Side-chain replacements in a minibinder against a DUF1643 protein

The target is a DUF1643 domain-containing protein from Bacillota, with this sequence: MNDKVTKCKFLYPKGQEPDFCNPLIYEPYRFAIGKKGKNMLFTVCMNPSAASDDISDKTVNRVINASIQLGYDGWIVLNTYPERATNSANMDEYNKCLAEKNLAVIREYIIENEIKEVWGAWGNLSRKALKEGRNSILALFKELDVKVFHFAEPTKNGEPRHPTPRGKQLETTSENKRYYEF

The starting design is a minibinder of 92 residues: MSREDVELVRRFLEEQSEDEELTPRARRRARFYARVIESVLEGGPGYNEELRQLIASSTPEELVAKLFRGNPEDMRILTERFRRYRAEEARR

A model of the two together, with the target as the first chain:
């Protein structure tokens, strides 16, 4: 059985079910999904995967577990680019409208929640749209004085590690927390 | 929609989330949408601005259809069920 496909059919942990998703109605893109809280863990991943309003995946459940381990009472998954992974062939044709909406959503949530730091968890970026999204989000975070943290060493390409790395397990403890310079 | 209409949709979805005659997918989506609607009804800054806009621009039946539009069979089934549910509520 394909290990990644099997793990993408996870249920949300009890008590950690999402109570918002943007857009609310399923589309081939997703700007945000999360559980509202007074102290939320904000995470920026690569792009949306299998997780949806009704079923989770390994990445989202790793973010949820990290939020619990670090003492947050909510969580949100944002992405460098909002198009779901299954449509990768067209990612090099940067969709400016989607990218602008993604950035606007991130800005709104950062400001509304007075967020001062975010977990950067996008990993290595192989496509232009993902790299452009990352660049725009980092520019936004610099504008808003938002710090980016990550766990363990960066990848060989200097990127913060993704929540579901192969091989070396990612320890999401305060001791392993490091700030990402940009 | 009025607050009463929104609550009618929320209660409907909550009941559908427990109905074993629906597929697991339909039940999970009903449960999720009921939770999202509950979040909006509780107030405060919303991560669910799209839902607020849909509520403002839709009838209850239109909202149910829109929530399930990603799967045509689910949309057909849930819309028909909602019509019956609303009719039952109106007779009380």
């Amino acid at each position: 059985m394909n290990d990644k496909v099997t793990k993408c059919k996870f249920l949300y942990p009890k008590g950690q079910e999402p109570d918002f998703c943007n857009p609310l109605i399923y589309e081939p893109y997703r700007f945000a999904i999360g559980k509202k809280g007074k102290n939320m863990l904000f995470t920026v991943c690569m792009n949306p995967s299998a997780a949806s309003d009704d079923i989770s995946d390994k990445t989202v459940n790793r973010v949820i577990n990290a939020s619990i381990q670090l003492g947050y009472d909510g969580w949100i998954v944002l992405n460098t680019y909002p198009e779901r992974a299954t449509n990768s062939a067209n990612m090099d044709e940067y969709n400016k409208c989607l990218a602008e909406k993604n950035l606007a959503v991130i800005r709104e949530y950062i400001i509304e929640n007075e967020i001062k730091e975010v977990w950067g968890a996008w990993g290595n970026l192989s496509r232009k749209a993902l790299k452009e999204g990352r660049n725009s989000i980092l520019a936004l975070f610099k504008e808003l004085d938002v710090k980016v943290f990550h766990f363990a060493e960066p990848t060989k390409n200097g990127e913060p590690r993704h929540p579901t790395p192969r091989g070396k397990q990612l320890e999401t403890t305060s001791e392993n927390k490091r700030y990402y310079e940009f | 929609m009025s607050r009463e209409d929104v609550e009618l949709v929320r209660r409907f979805l909550e009941e559908q989330s427990e109905d074993e005659e629906l597929t697991p997918r339909a039940r999970r989506r009903a449960r999720f949408y009921a939770r999202v609607i509950e979040s909006v009804l509780e107030g405060g800054p919303g991560y669910n601005e799209e839902l607020r806009q849909l509520i403002a621009s839709s009838t209850p039946e239109e909202l149910v259809a829109k929530l399930f539009r990603g799967n045509p069979e689910d949309m057909r089934i849930l819309t028909e069920r909602f019509r019956r549910y609303r009719a039952e509520e109106a007779r009380r």

The binder meets the target mainly through its second helix, the following loop and its third helix. On the second helix, Arg28 and Arg29 face an acidic loop bearing target Asp53 and Asp54, while binder Phe32 lies against target Pro18, Phe20, Cys21 and Asp53. From the binder's loop, Tyr47 reaches a largely hydrophobic patch that includes target Phe20, Met40 and Tyr109. Binder Tyr33, Val36, Glu50 and Leu51 gather around target Leu24.

All structures and outcomes here are computed predictions rather than measurements, and real binding may differ. Each candidate makes one replacement in the template, meaning the best design so far, and is compared with it.

Candidate 1. With V36H, the modelled interface deteriorates. Val36, on the binder's second helix, rests against target Asp19 and Leu24, but with histidine there the binder can no longer be placed reliably. The imidazole ring is probably too bulky for the space between these target residues.

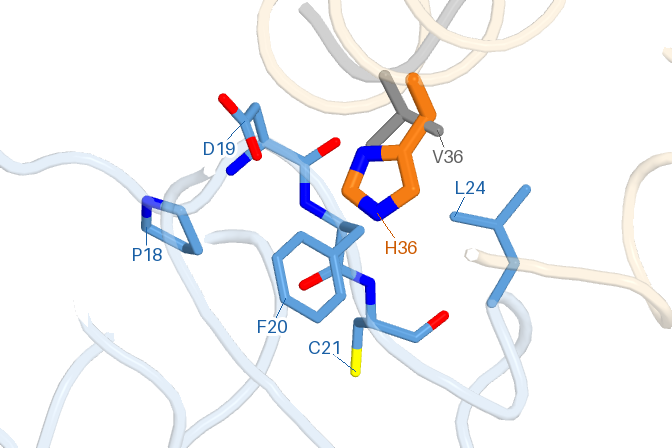
The V36H replacement near target Asp19 and Leu24, with the old side chain in gray, the new one in orange and target residues in blue. In every panel, a dashed line is a polar contact in that particular model; the text goes by what most predictions agree on, which may be fewer bonds.

Candidate 2. N48L is disfavored by the calculation. In the binder's loop, Asn48 forms a hydrogen bond to the backbone of target Asp19 and touches target Phe20. Leucine is similar in size, but its side chain cannot form hydrogen bonds, which may be why the predicted complex becomes uncertain.

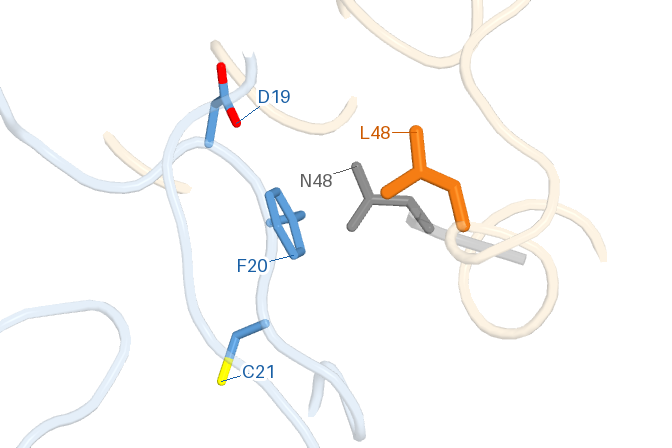
N48L beside target Asp19, Phe20 and Cys21.

Candidate 3. L54V makes the modelled interface worse. Leu54, on the binder's third helix, only grazes target Leu24, yet the valine variant has no dependable position on the target. So marginal a contact does not explain the result, although valine's lower preference for helices may play a part.

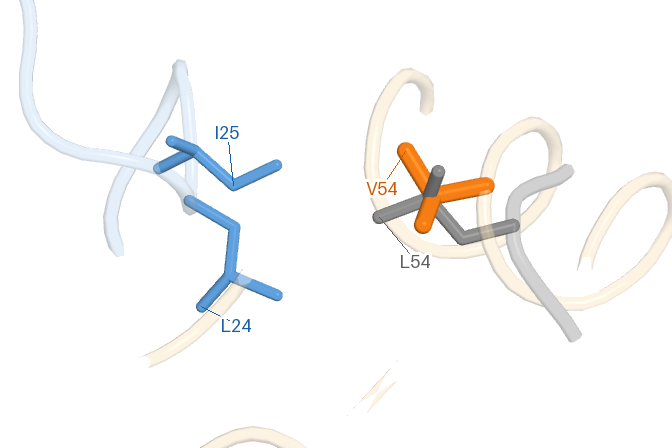
L54V with target Leu24 and Ile25.

Candidate 4. The calculation disfavors F32R. The ring of binder Phe32 spans target Pro18, Phe20, Cys21 and Asp53, whereas arginine leaves the docking unresolved. A flexible, charged chain seems a poor substitute for a flat hydrophobic face, even with an acidic residue nearby.

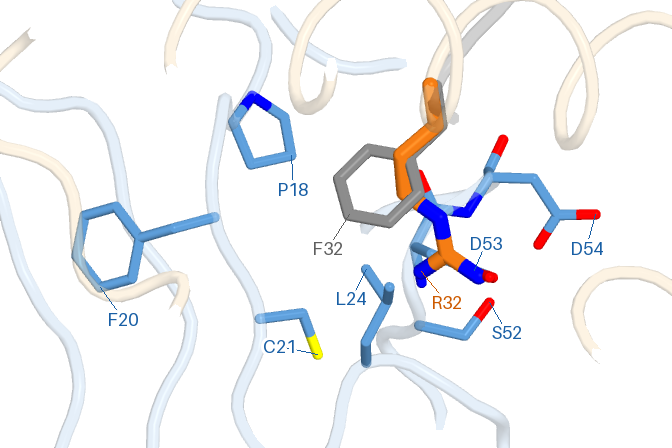
F32R laid onto the template's pose, among target Pro18, Phe20, Cys21 and Asp53.

Candidate 5. The modelled interface deteriorates with L51F. Leu51, on the binder's third helix, makes a hydrophobic contact with target Leu24. Phenylalanine is also hydrophobic, but it yields no trustworthy arrangement of the two proteins, suggesting that size and shape matter at this contact.

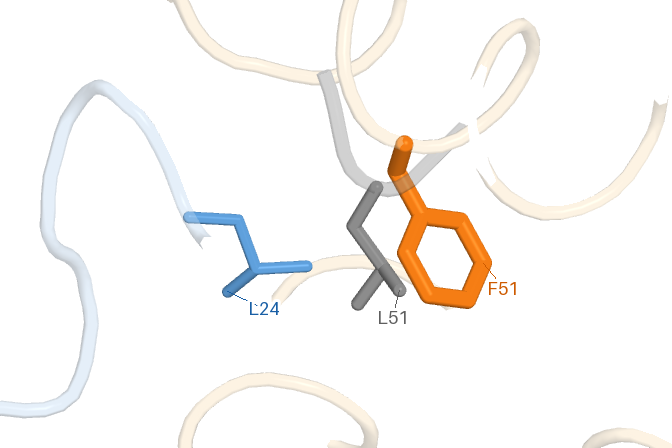
L51F next to target Leu24.

Candidate 6. E50W fares worse than the template in the calculation. Binder Glu50, also on the third helix, lies against target Leu24 and forms a hydrogen bond to its backbone. With tryptophan, the binder's placement is in doubt. The large indole cannot accept a hydrogen bond as a carboxylate does, and it may also crowd the target loop.

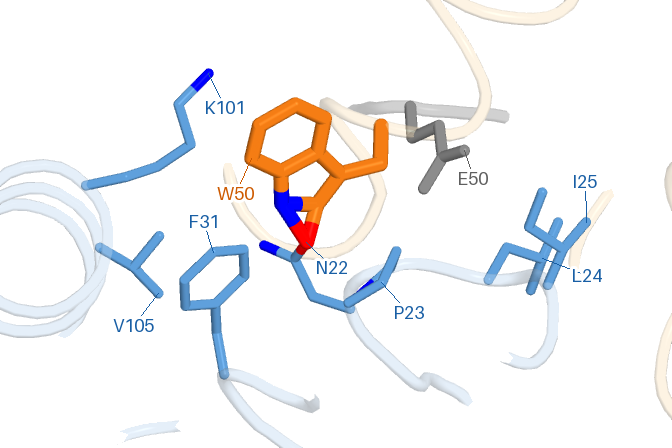
E50W and its target surroundings, including Pro23, Leu24 and Ile25.

Candidate 7. With V36S, the modelled interface improves greatly. Where valine sits against target Asp19 and Leu24, serine forms a hydrogen bond to the Asp19 backbone, while binder Asn48 loses its own bond to that backbone. Since one hydrogen bond is traded for another, the benefit may come from the smaller side chain letting the helix settle against the target. This candidate becomes the template.

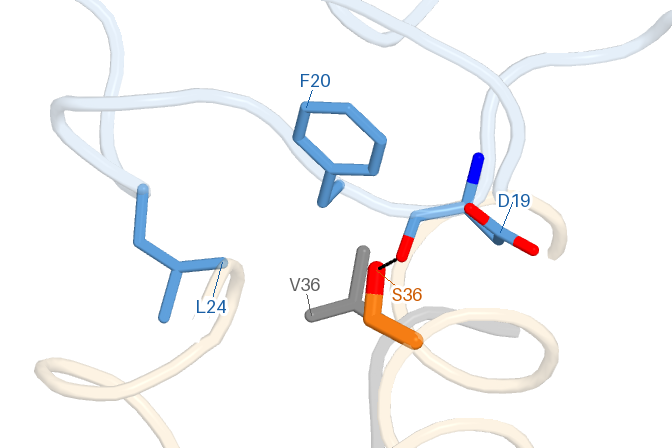
V36S near target Asp19, Phe20 and Leu24.

Candidate 8. F32I is strongly disfavored by the calculation. In the new template, binder Phe32 contacts target Pro18, Asp19, Phe20, Leu24 and Asp53. The isoleucine variant finds no well-defined seat on the target. Hydrophobicity alone appears insufficient, presumably because a short, branched side chain cannot cover the same surface as the ring.

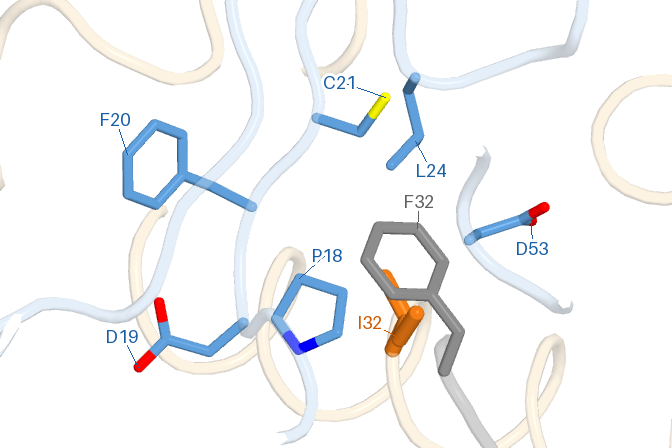
F32I among target Pro18, Asp19, Phe20, Leu24 and Asp53.

Candidate 9. When F32R is made in the template carrying Ser36, the modelled interface deteriorates sharply. The ring's contacts, from target Pro18 across to Asp53, again give way to an uncertain complex. Whatever serine contributes one helical turn away, it does not seem to compensate for losing the phenylalanine.

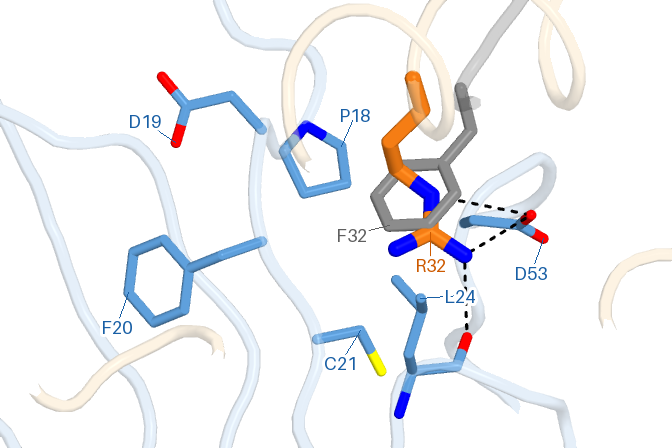
F32R with target Pro18, Phe20, Leu24 and Asp53.

Candidate 10. S39Q gives a poorer modelled interface. Ser39, on the binder's second helix, touches target Asp19 and forms hydrogen bonds to target Lys36 through both side chain and backbone. Glutamine touches the same residues but makes neither bond. Nearby, binder Arg35 exchanges a hydrogen bond to the backbone of target Pro18 for a salt bridge with target Glu17. The longer side chain may disturb the local fit of the helix.

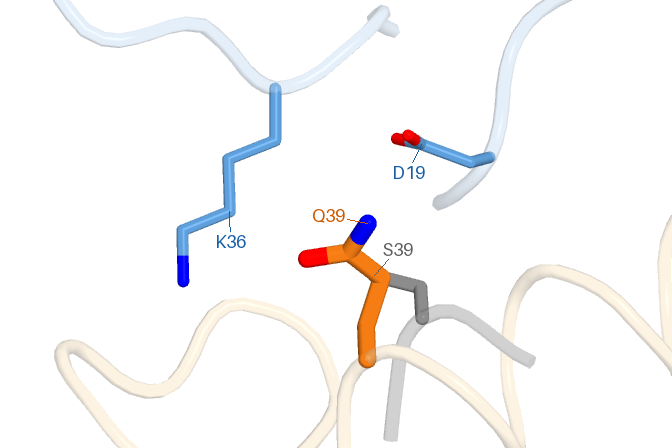
S39Q beside target Asp19 and Lys36.

Candidate 11. Y47F is favored by the calculation. Binder Tyr47 sits among target Phe20, Lys36, Met40, Ile76, Tyr109 and Asn113, with a hydrogen bond to the last. Phenylalanine gives up that bond, keeps all these neighbors and also reaches target Phe42. Elsewhere, binder Asn48 regains its bond to the backbone of target Asp19, and binder Arg29 no longer leans on target Asp54. This mostly nonpolar pocket plausibly suits a ring without a hydroxyl group. The replacement is carried forward.

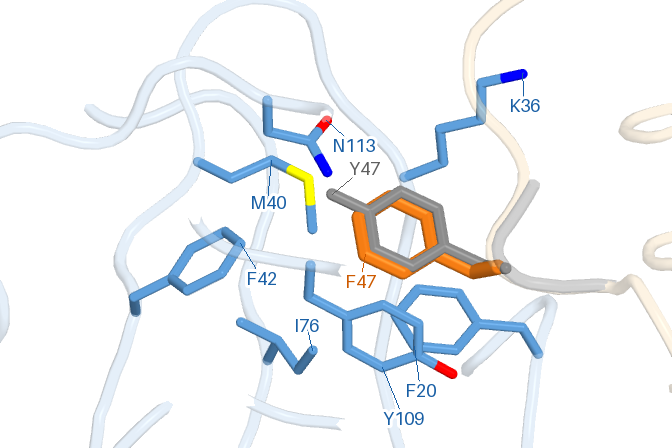
Y47F among target Phe20, Met40, Phe42, Ile76, Tyr109 and Asn113.

Candidate 12. S36A leaves the modelled interface about as good as before. Alanine lacks serine's hydrogen bond to the backbone of target Asp19 and makes only glancing contact with that residue, so the bond appears dispensable. Taken with the results for valine and histidine, this points to small size as the main requirement at binder position 36. The template keeps serine.

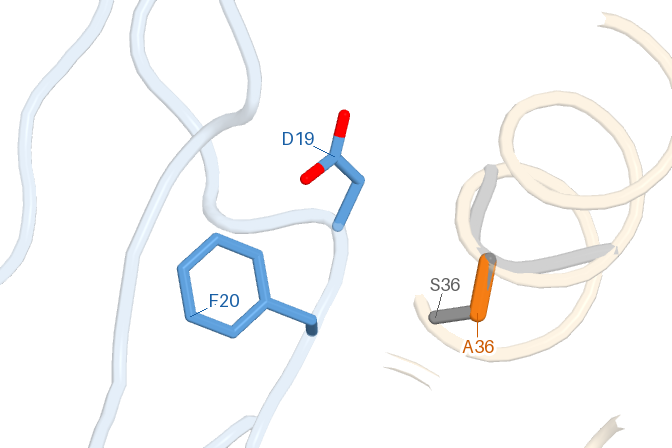
S36A next to target Asp19 and Phe20.

Candidate 13. The modelled interface improves with Y33H. In this template, binder Tyr33 contacts only target Leu24, without the hydrogen bond to target Asp53 seen in the starting design. Histidine keeps the Leu24 contact, and the differences appear elsewhere: binder Arg25 meets target Asp54, and binder Ser39 gains hydrogen bonds to target Lys36. The smaller ring may let the second helix adjust along its length. His33 joins the template.

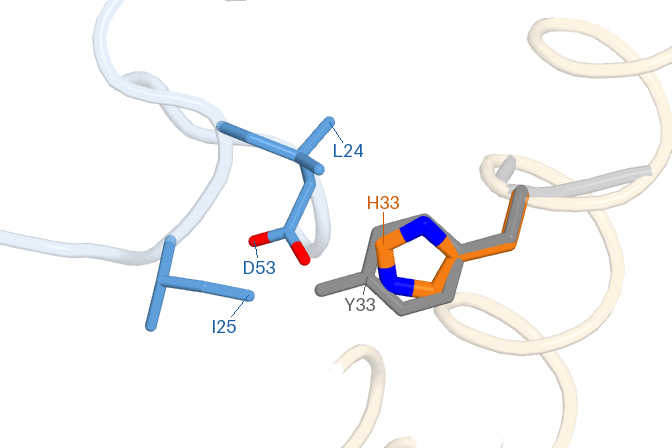
Y33H near target Leu24, Ile25 and Asp53.

Candidate 14. N48F is heavily disfavored by the calculation. Binder Asn48 bonds to the backbone of target Asp19 and rests on target Phe20, whereas the phenylalanine variant cannot be docked with any certainty. Both nonpolar replacements at this position do worse than asparagine, which suggests that a compact polar group suits this stretch of target backbone.

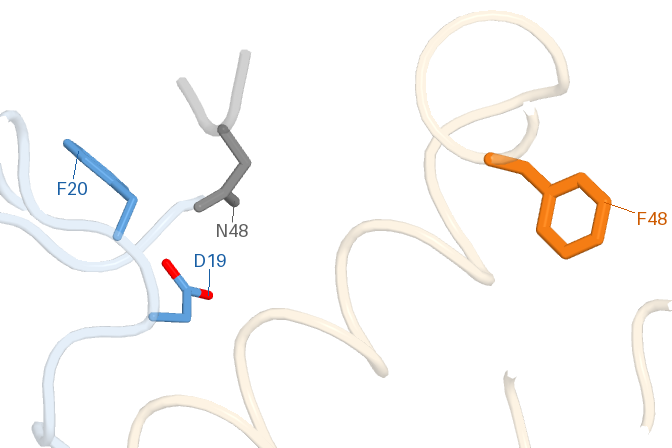
N48F laid onto the template's pose, beside target Asp19 and Phe20.

Candidate 15. F32R, now alongside His33, Ser36 and Phe47, causes a large deterioration in the modelled interface. This time the arginine has a defined position, forming a salt bridge with target Asp53 and a hydrogen bond to the backbone of target Leu24. However, the ring's contacts with target Pro18 through Cys21 disappear. Binder Arg35 also loses its bond to target Pro18, binder Ser39 its backbone bond to target Lys36, and binder Arg69 its contact with target Ile25. The new polar interactions apparently cannot repay the loss of broad aromatic packing.

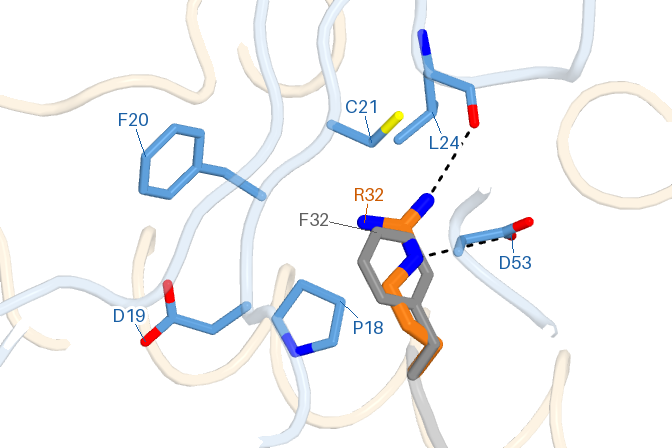
F32R amid target Pro18, Asp19, Phe20, Cys21, Leu24 and Asp53.

Candidate 16. The calculation favors R31G. Neither arginine nor glycine at this position on the binder's second helix makes a lasting contact with the target. Elsewhere, binder Arg28 gains packing against target Asp54, while binder Ser39 loses its hydrogen bonds to target Lys36. These shifts do not clearly account for the improvement, particularly as glycine usually destabilizes a helix. The replacement is kept.

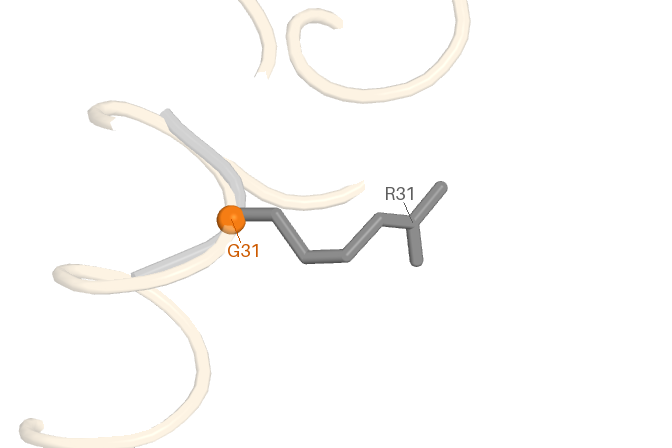
R31G, with no target residue close enough to be drawn.

The best design overall is candidate 16, which combines R31G, Y33H, V36S and Y47F. Its interface is confidently predicted and is greatly favored over that of the starting design. Its sequence is: MSREDVELVRRFLEEQSEDEELTPRARRRAGFHARSIESVLEGGPGFNEELRQLIASSTPEELVAKLFRGNPEDMRILTERFRRYRAEEARR

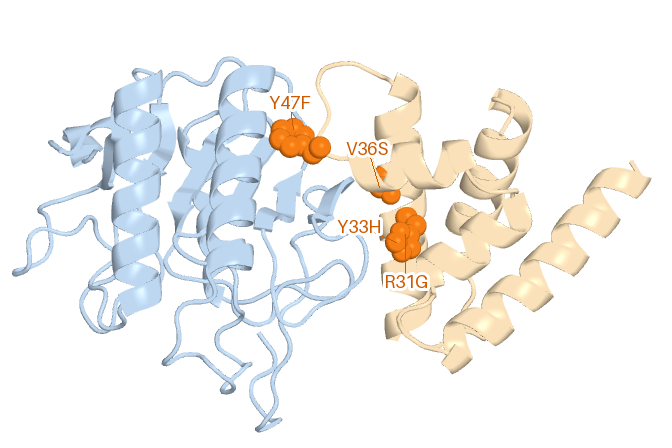
The whole final complex, with the target in pale blue, the binder in pale orange and the side chains that differ from the start as orange spheres.

Against this target, the predictions favor a binder anchored by two phenylalanines. Binder Phe32 covers the surface formed by target Pro18 through Cys21, Leu24 and Asp53, and binder Phe47 occupies the pocket around target Phe20, Met40, Phe42, Ile76 and Tyr109. Between them, binder position 36 does best with a small residue, serine or alanine, and position 33 with histidine rather than tyrosine. Glycine is preferred to arginine at binder position 31, for reasons that remain unclear.

Around these anchors, the favored designs keep polar side chains that reach the target's backbone, with binder Asn48 at target Asp19 and binder Glu50 at target Leu24. They also retain binder Leu51 against target Leu24, and binder Arg25, Arg28 and Arg29 beside the target's acidic loop, although no candidate tests these arginines. The predictions argue against arginine or isoleucine at binder position 32, nonpolar residues at 48, valine at 54, and added bulk at 36, 39, 50 or 51.